The target was a STAS domain-containing protein from Pseudomonadota, and the sequence used here may be a single domain of it. The binding site lay mostly on its helices, where nonpolar side chains sat alongside polar and positively charged ones.

Target sequence: MSSLDKKHARKLYVGEELTKATIVQELSNAVAFLKGHGSPKQSSAVCIDFIKLKRIDTLAVVFIVQIERFIARSSEDLKISYQNLPNDLTSLLKLTSMEQAIFHD

The starting binder was an 82-residue minibinder: MNLPFDFKGKYSKKDFEKIEKELKNRKFKSKEEKINFLEEKLKKIDKDDELAEGVFFQLAHEFLSKEELIELIKKHIKYLNQ

Folding the sequences together gives this model.
Amino acid sequence: MSSLDKKHARKLYVGEELTKATIVQELSNAVAFLKGHGSPKQSSAVCIDFIKLKRIDTLAVVFIVQIERFIARSSEDLKISYQNLPNDLTSLLKLTSMEQAIFHD
Amino acid sequence: MNLPFDFKGKYSKKDFEKIEKELKNRKFKSKEEKINFLEEKLKKIDKDDELAEGVFFQLAHEFLSKEELIELIKKHIKYLNQ
Repeated sequence: MSSLDKKHARKLYVGEELTKATIVQELSNAVAFLKGHGSPKQSSAVCIDFIKLKRIDTLAVVFIVQIERFIARSSEDLKISYQNLPNDLTSLLKLTSMEQAIFHD
Repeated sequence: MNLPFDFKGKYSKKDFEKIEKELKNRKFKSKEEKINFLEEKLKKIDKDDELAEGVFFQLAHEFLSKEELIELIKKHIKYLNQ
């Protein structure tokens, strides 16, 4: 994603936890955001920001999997980036062979 | 089971309750058998039903060790990439 596209990207902030207790609500929030509710003429560039995230369990990987599936199935050309991934989430992505999924130009 | 959203996929609230009941009552002969059982159920979830897979994993988490959950996730990712 170009630096200009990043400047105009819509941002979703994930909450403080991606755990068994929060995963479905966070997915619901993210899917609604990606569908563009309330912003039909917004940029196709979206950013998911993990700066508030303080606690994860293994299910945090499922969040990434489902977001990538939604993007892949979308008829819109959504350009997604992930910002501020915590190290423990990156480590889980490596363990599940998902580390390549988060690299988007 | 508490479903946090209304959805219209092939998996209903009753389907998840049935899976949960089977997990609680069934004695799996190995962790491989348990993982395969769960992956076969997961494959039946409608590909357009993103939240249903999240609910499935939330359910499955209660019945799997961390290692088993990682194995299930890896197995399903491999399936999705085919």

The binder's helix 3 lay against the target's Val24, Leu27, Val62 and Gln66, while its helix 4 reached the target's Thr58, Val65, Thr96 and Met98. The target's Lys20, Arg69 and Arg73 added charge to the site. Every structure and binding outcome described here was predicted by computation, and none was measured. Each design made one mutation in the binder and was compared with the running best, initially the starting sequence.

## Design 1: His76 to Tyr

The model suggested that changing His76 to Tyr, on helix 4, raised affinity for the target. The histidine had made no lasting contact, whereas the tyrosine formed a hydrogen bond with the target's Arg69. The larger ring probably reached a surface that histidine had left unused, although this design alone could not separate the ring's contribution from the hydroxyl's. Tyr76 was carried forward.

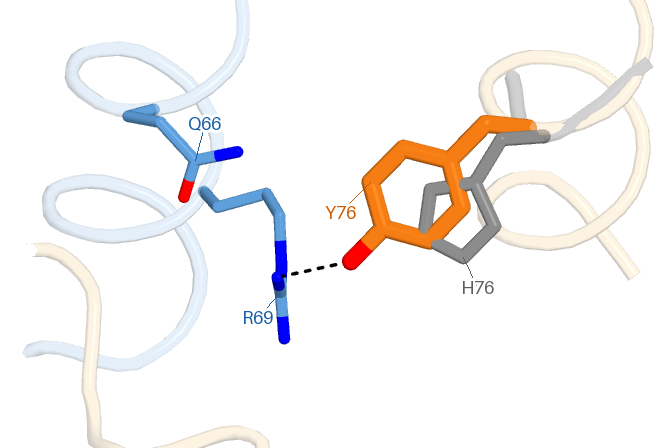
His76 to Tyr near the target's Gln66 and Arg69, with the old side chain in gray, the new one in orange and target residues in blue. Here and below, any dashes link polar atoms that lie close in one sampled model; a bond that most other predictions lack is treated as absent in the text.

## Design 2: Phe57 to Pro

According to the model, Phe57 to Pro greatly weakened the interface. From helix 3, the phenylalanine had rested on the target's Leu59 and Val62, but with proline the binder could not be placed with confidence. Losing the ring's nonpolar cover was a likely cause. Proline also lacks the backbone NH that a helix needs for hydrogen bonding, which may have added to the damage. Phe57 stayed.

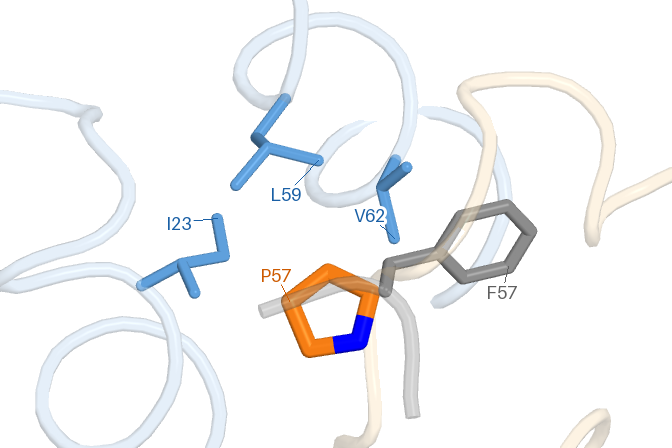
Phe57 to Pro, shown with the target's Ile23, Leu59 and Val62.

## Design 3: Phe57 to Arg

The Phe57 to Arg variant was predicted to be strongly affinity-lowering. Once again, the ring's contacts with the target's Leu59 and Val62 gave way to an uncertain binding arrangement. Arginine sits comfortably in helices, so helix disruption was unlikely to explain both losses. This patch more probably needed a large nonpolar partner, and a charged group was a poor substitute. The mutation was dropped.

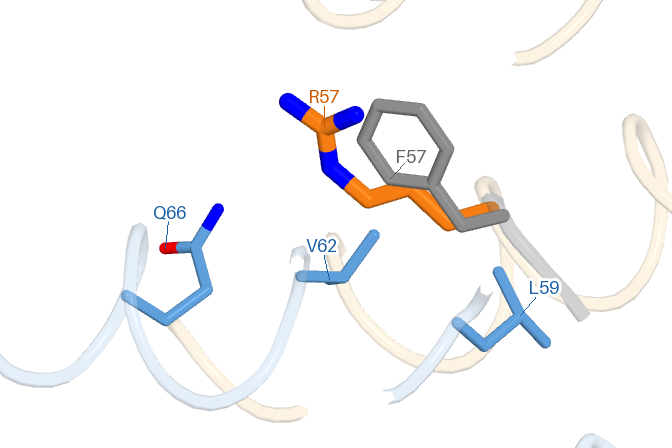
Phe57 to Arg, shown with the target's Leu59, Val62 and Gln66.

## Design 4: Lys74 to Tyr

With Lys74 to Tyr, on helix 4, predicted affinity sank far below the running best. Both side chains lay against the target's Thr96, so the contacts did not explain the drop. A rigid ring may have fitted less well than a flexible, charged chain, but that was only a guess. Lys74 was retained.

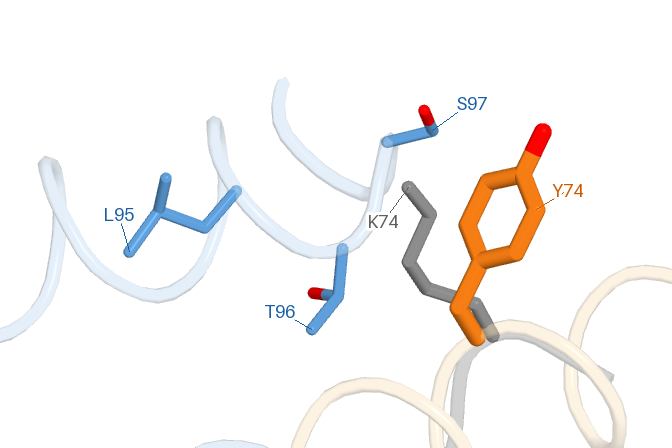
Lys74 to Tyr beside the target's Leu95, Thr96 and Ser97.

## Design 5: Leu80 to Phe

The model suggested that Leu80 to Phe left affinity about where it was. Near the end of helix 4, the leucine had leaned on the target's Arg69, and the phenylalanine did the same. An aromatic ring can pair well with arginine, but here it found no new partner and apparently offered little beyond what leucine supplied. The running best kept Leu80.

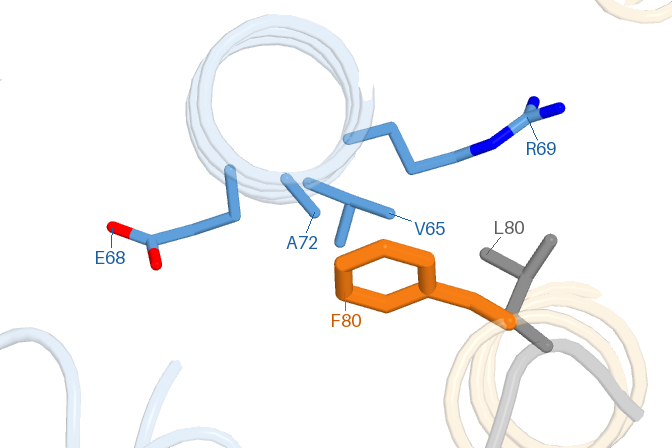
Leu80 to Phe near the target's Val65, Glu68, Arg69 and Ala72.

## Design 6: Glu53 to Tyr

In the model, Glu53 to Tyr strengthened the interface. The glutamate, on helix 3, had packed against the target's Gln66, hydrogen-bonded to it and formed a salt bridge with the target's Arg69. Tyrosine kept only the packing on Gln66.

A list of contacts would therefore have pointed the wrong way. One plausible reading was that the polar bonds barely repaid the cost of pulling water away from a carboxylate, while a broad ring covered the glutamine at less expense. Tyr53 joined Tyr76 in the running best.

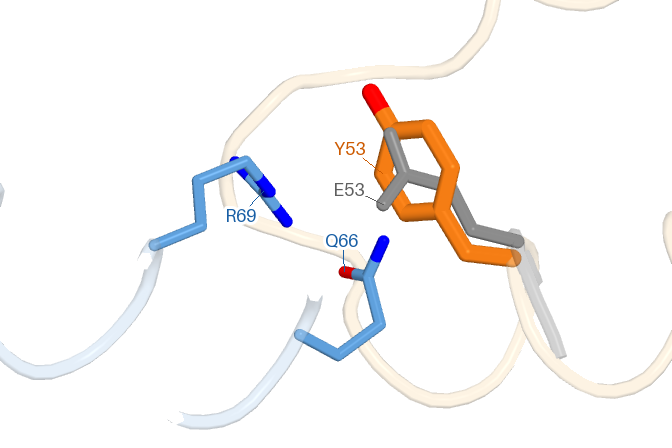
Glu53 to Tyr beside the target's Gln66 and Arg69.

## Design 7: Gly54 to Lys

The Gly54 to Lys variant was classed by the prediction as sharply affinity-lowering. On helix 3, the glycine had only grazed the target's Ile23, Val24 and Leu27, and with lysine the model found no reliable arrangement for the complex. Those nonpolar neighbors offered nothing to offset a positive charge, so burying the amino group was the likely problem. Lysine was not adopted.

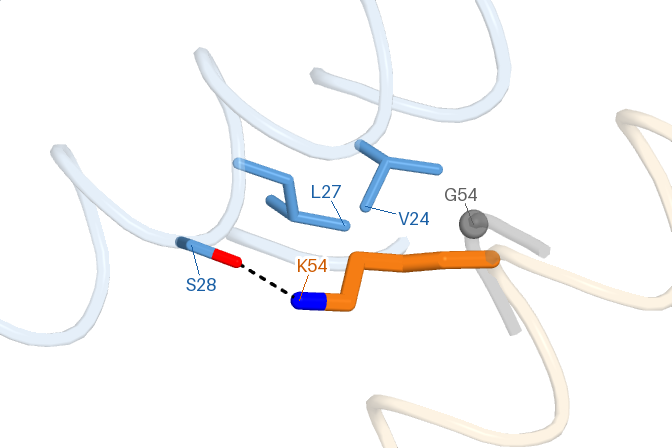
Gly54 to Lys, shown with the target's Val24, Leu27 and Ser28.

## Design 8: Gln58 to Asp

The Gln58 to Asp variant's modelled affinity fell well below the running best. From helix 3, the glutamine had hydrogen-bonded to the backbone of the target's Lys20. The shorter aspartate made only glancing contact with the target's Lys20, Ile23 and Leu59, and the binder's His61 also lost its hydrogen bond to the target's Asp57. A short, charged side chain probably suited this partly nonpolar spot poorly, even with a lysine nearby. Gln58 remained.

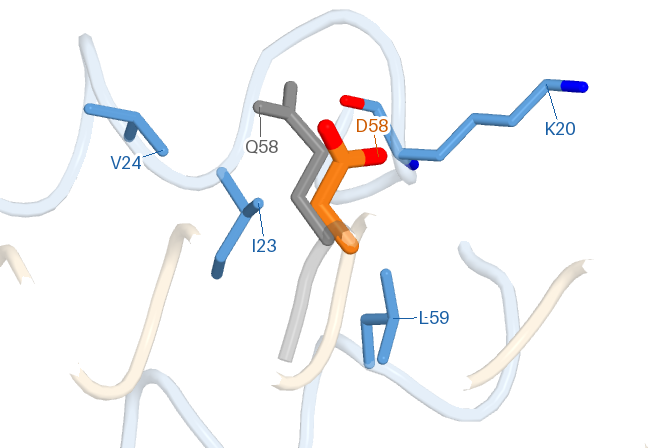
Gln58 to Asp among the target's Lys20, Ile23, Val24 and Leu59.

## Design 9: Gln58 to Met

The model indicated that Gln58 to Met left affinity roughly unchanged. Methionine traded the backbone hydrogen bond for packing against the target's Lys20, and the binder's Phe5 gained a contact with the target's Val24. The hydrogen bond thus appeared replaceable. Taken with the aspartate result, this suggested that the position needed reach and a neutral side chain. With no clear gain, the running best kept glutamine.

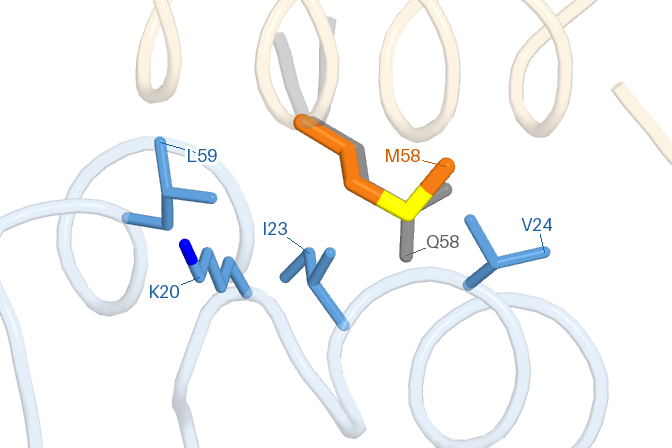
Gln58 to Met among the target's Lys20, Ile23, Val24 and Leu59.

## Design 10: His61 to Thr

The model had His61 to Thr, on helix 3, leaving the interface about as strong as before. Threonine preserved the histidine's packing on the target's Lys20 and Leu59 but lost its hydrogen bond to the target's Asp57. The salt bridge from the binder's Glu50 to the target's Arg73 also disappeared. Neither polar link seemed essential, perhaps because water could satisfy those groups nearly as well. His61 was kept.

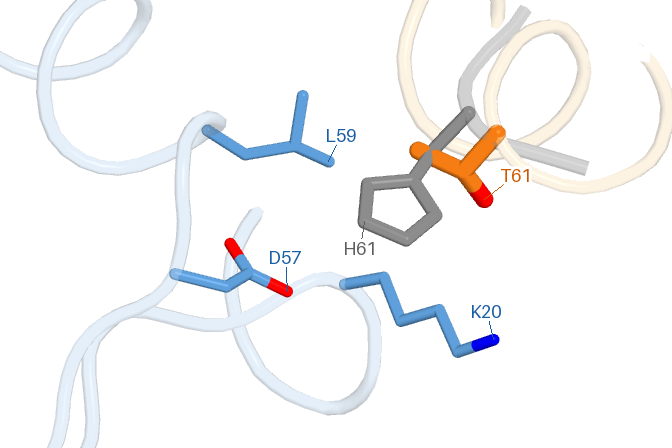
His61 to Thr near the target's Lys20, Asp57 and Leu59.

## Design 11: Tyr76 to Phe

Tyr76 to Phe was predicted to be affinity-preserving. In the running best, the tyrosine by now lay on the target's Val65 and hydrogen-bonded to the target's Gln66. Phenylalanine kept the packing without the hydrogen bond, and the binder's Asp48 lost a salt bridge to the target's Arg73. Because the two side chains differ only by a hydroxyl, the earlier gain at this position probably came mainly from the ring. Tyr76 stayed in place.

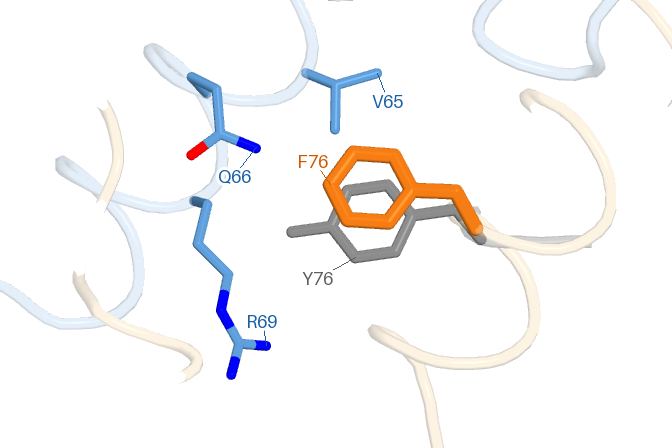
Tyr76 to Phe beside the target's Val65, Gln66 and Arg69.

## Design 12: Leu80 to Gln

The Leu80 to Gln variant's computed affinity stayed roughly level with the running best. Leucine had simply rested on the target's Arg69. Glutamine added side-chain and backbone hydrogen bonds to that arginine and also touched the target's Val65. Elsewhere, the binder's Ile73 gained contacts with the target's Thr58 and Val61, and its Tyr76 with the target's Val62.

The richer network brought no clear advantage. Since leucine, phenylalanine and glutamine fared alike, position 80 appeared tolerant, and the mutation was not carried forward.

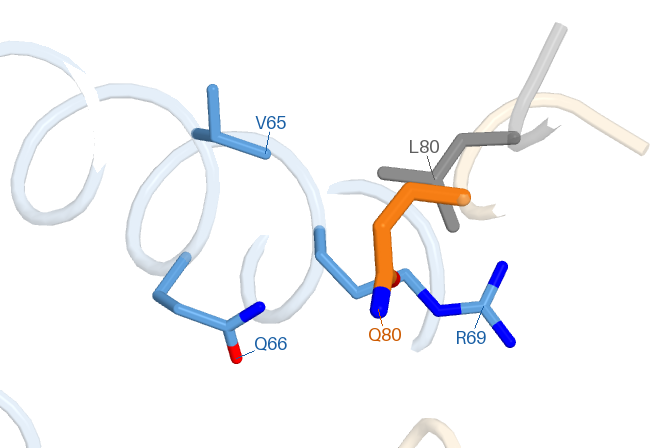
Leu80 to Gln near the target's Val65, Gln66 and Arg69.

## Design 13: Gly54 to Met

The model suggested that Gly54 to Met left affinity higher than before. Where glycine had scarcely reached the target, methionine nestled among the target's Ile23, Val24, Leu27, Leu59 and Val62. Contacts from the binder's Glu50 to the target's Val31, and from its Leu69 to the target's Leu59, were lost.

The flexible, uncharged side chain most likely filled a hollow that glycine had left empty. Lysine is similar in length, which supported the idea that its charge had been the obstacle. Met54 entered the running best.

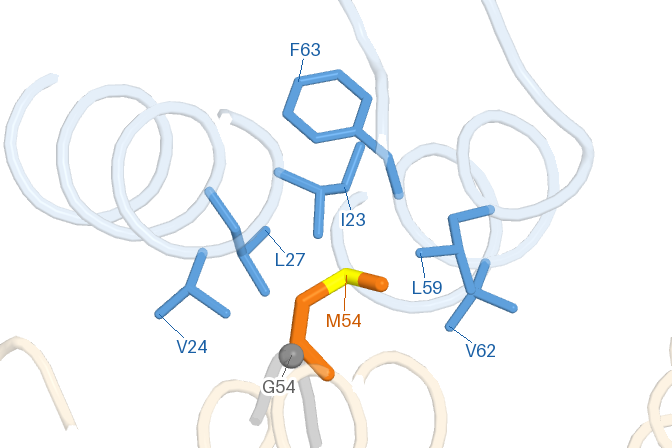
Gly54 to Met among the target's Ile23, Val24, Leu27, Leu59, Val62 and Phe63.

## Design 14: Met54 to Gln

By the model's account, Met54 to Gln left the strength of the interface largely intact. Glutamine still packed against the target's Ile23, Val24, Leu27 and Val62. It lost the target's Leu59 but gained a hydrogen bond to the backbone of the target's Phe63. The hollow therefore seemed to accept a neutral polar group, probably because the amide found a partner there. Met54 was retained.

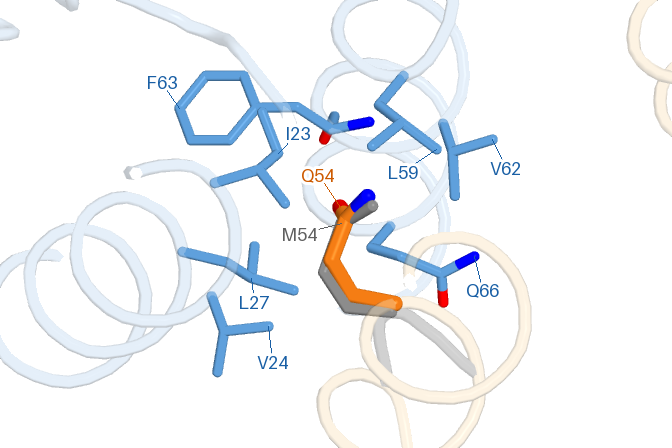
Met54 to Gln, shown with the target's Ile23, Val24, Leu27, Leu59, Val62, Phe63 and Gln66.

## Design 15: Leu69 to Met

Leu69 to Met, on helix 4, was predicted to preserve affinity. Both side chains lay against the target's Thr58, and in the variant the binder's Ile73 touched that threonine too. Exchanging one medium-sized nonpolar side chain for another apparently gave much the same cover. The running best kept Leu69.

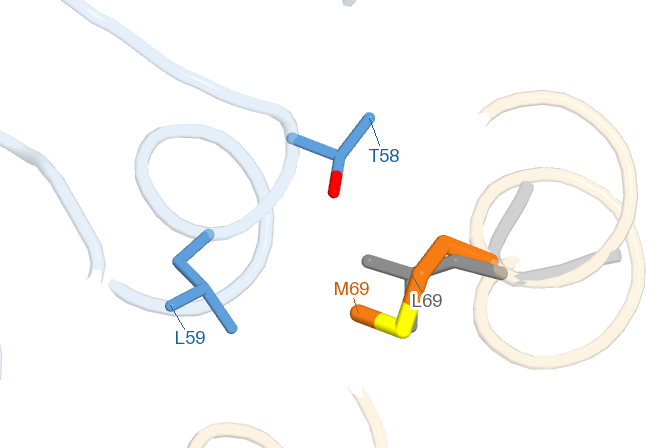
Leu69 to Met beside the target's Thr58 and Leu59.

## Design 16: Lys47 to Ile

With Lys47 to Ile, predicted affinity stayed close to the running best. The lysine, in a binder loop, had only brushed the target's Arg69. Isoleucine packed against that arginine and formed a hydrogen bond to it through the backbone. Such contacts may have been worth little in a loop at the edge of the interface. The mutation was not kept.

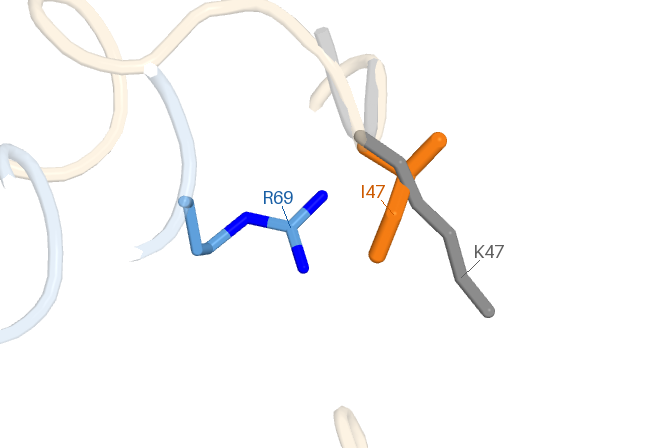
Lys47 to Ile near the target's Arg69.

## The final design

The best design overall was design 13, which combined His76 to Tyr, Glu53 to Tyr and Gly54 to Met. It was predicted to bind far better than the starting binder, and its interface was modelled with confidence.

Final sequence: MNLPFDFKGKYSKKDFEKIEKELKNRKFKSKEEKINFLEEKLKKIDKDDELAYMVFFQLAHEFLSKEELIELIKKYIKYLNQ

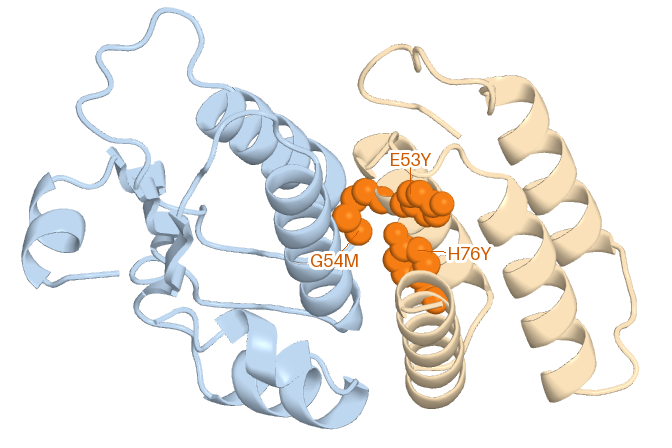
The whole final complex, with the target in pale blue, the binder in pale orange and the side chains that differ from the start as orange spheres.

## What the predictions favored

The predictions favored filling the target's nonpolar surface with uncharged side chains from helix 3. Binder position 54 did best with methionine or glutamine in the hollow around the target's Ile23, Val24, Leu27 and Val62. Position 57 called for its phenylalanine against the target's Val62, and position 58 for a long, neutral side chain beside the target's Lys20. Aromatic rings were favored at binder positions 53 and 76, against the target's Gln66 and Val65 respectively. The binder's Leu51, Val55, Ile73 and Ile77 also packed against the target, although their importance was never tested.

Binder positions 47, 61, 69 and 80 tolerated the substitutions tried, and extra hydrogen bonds at the edge brought no clear predicted gain. The changes to avoid were those that put charge into the nonpolar center (Lys54, Arg57 and Asp58), proline in place of Phe57 and, for reasons the contacts left unclear, tyrosine in place of Lys74.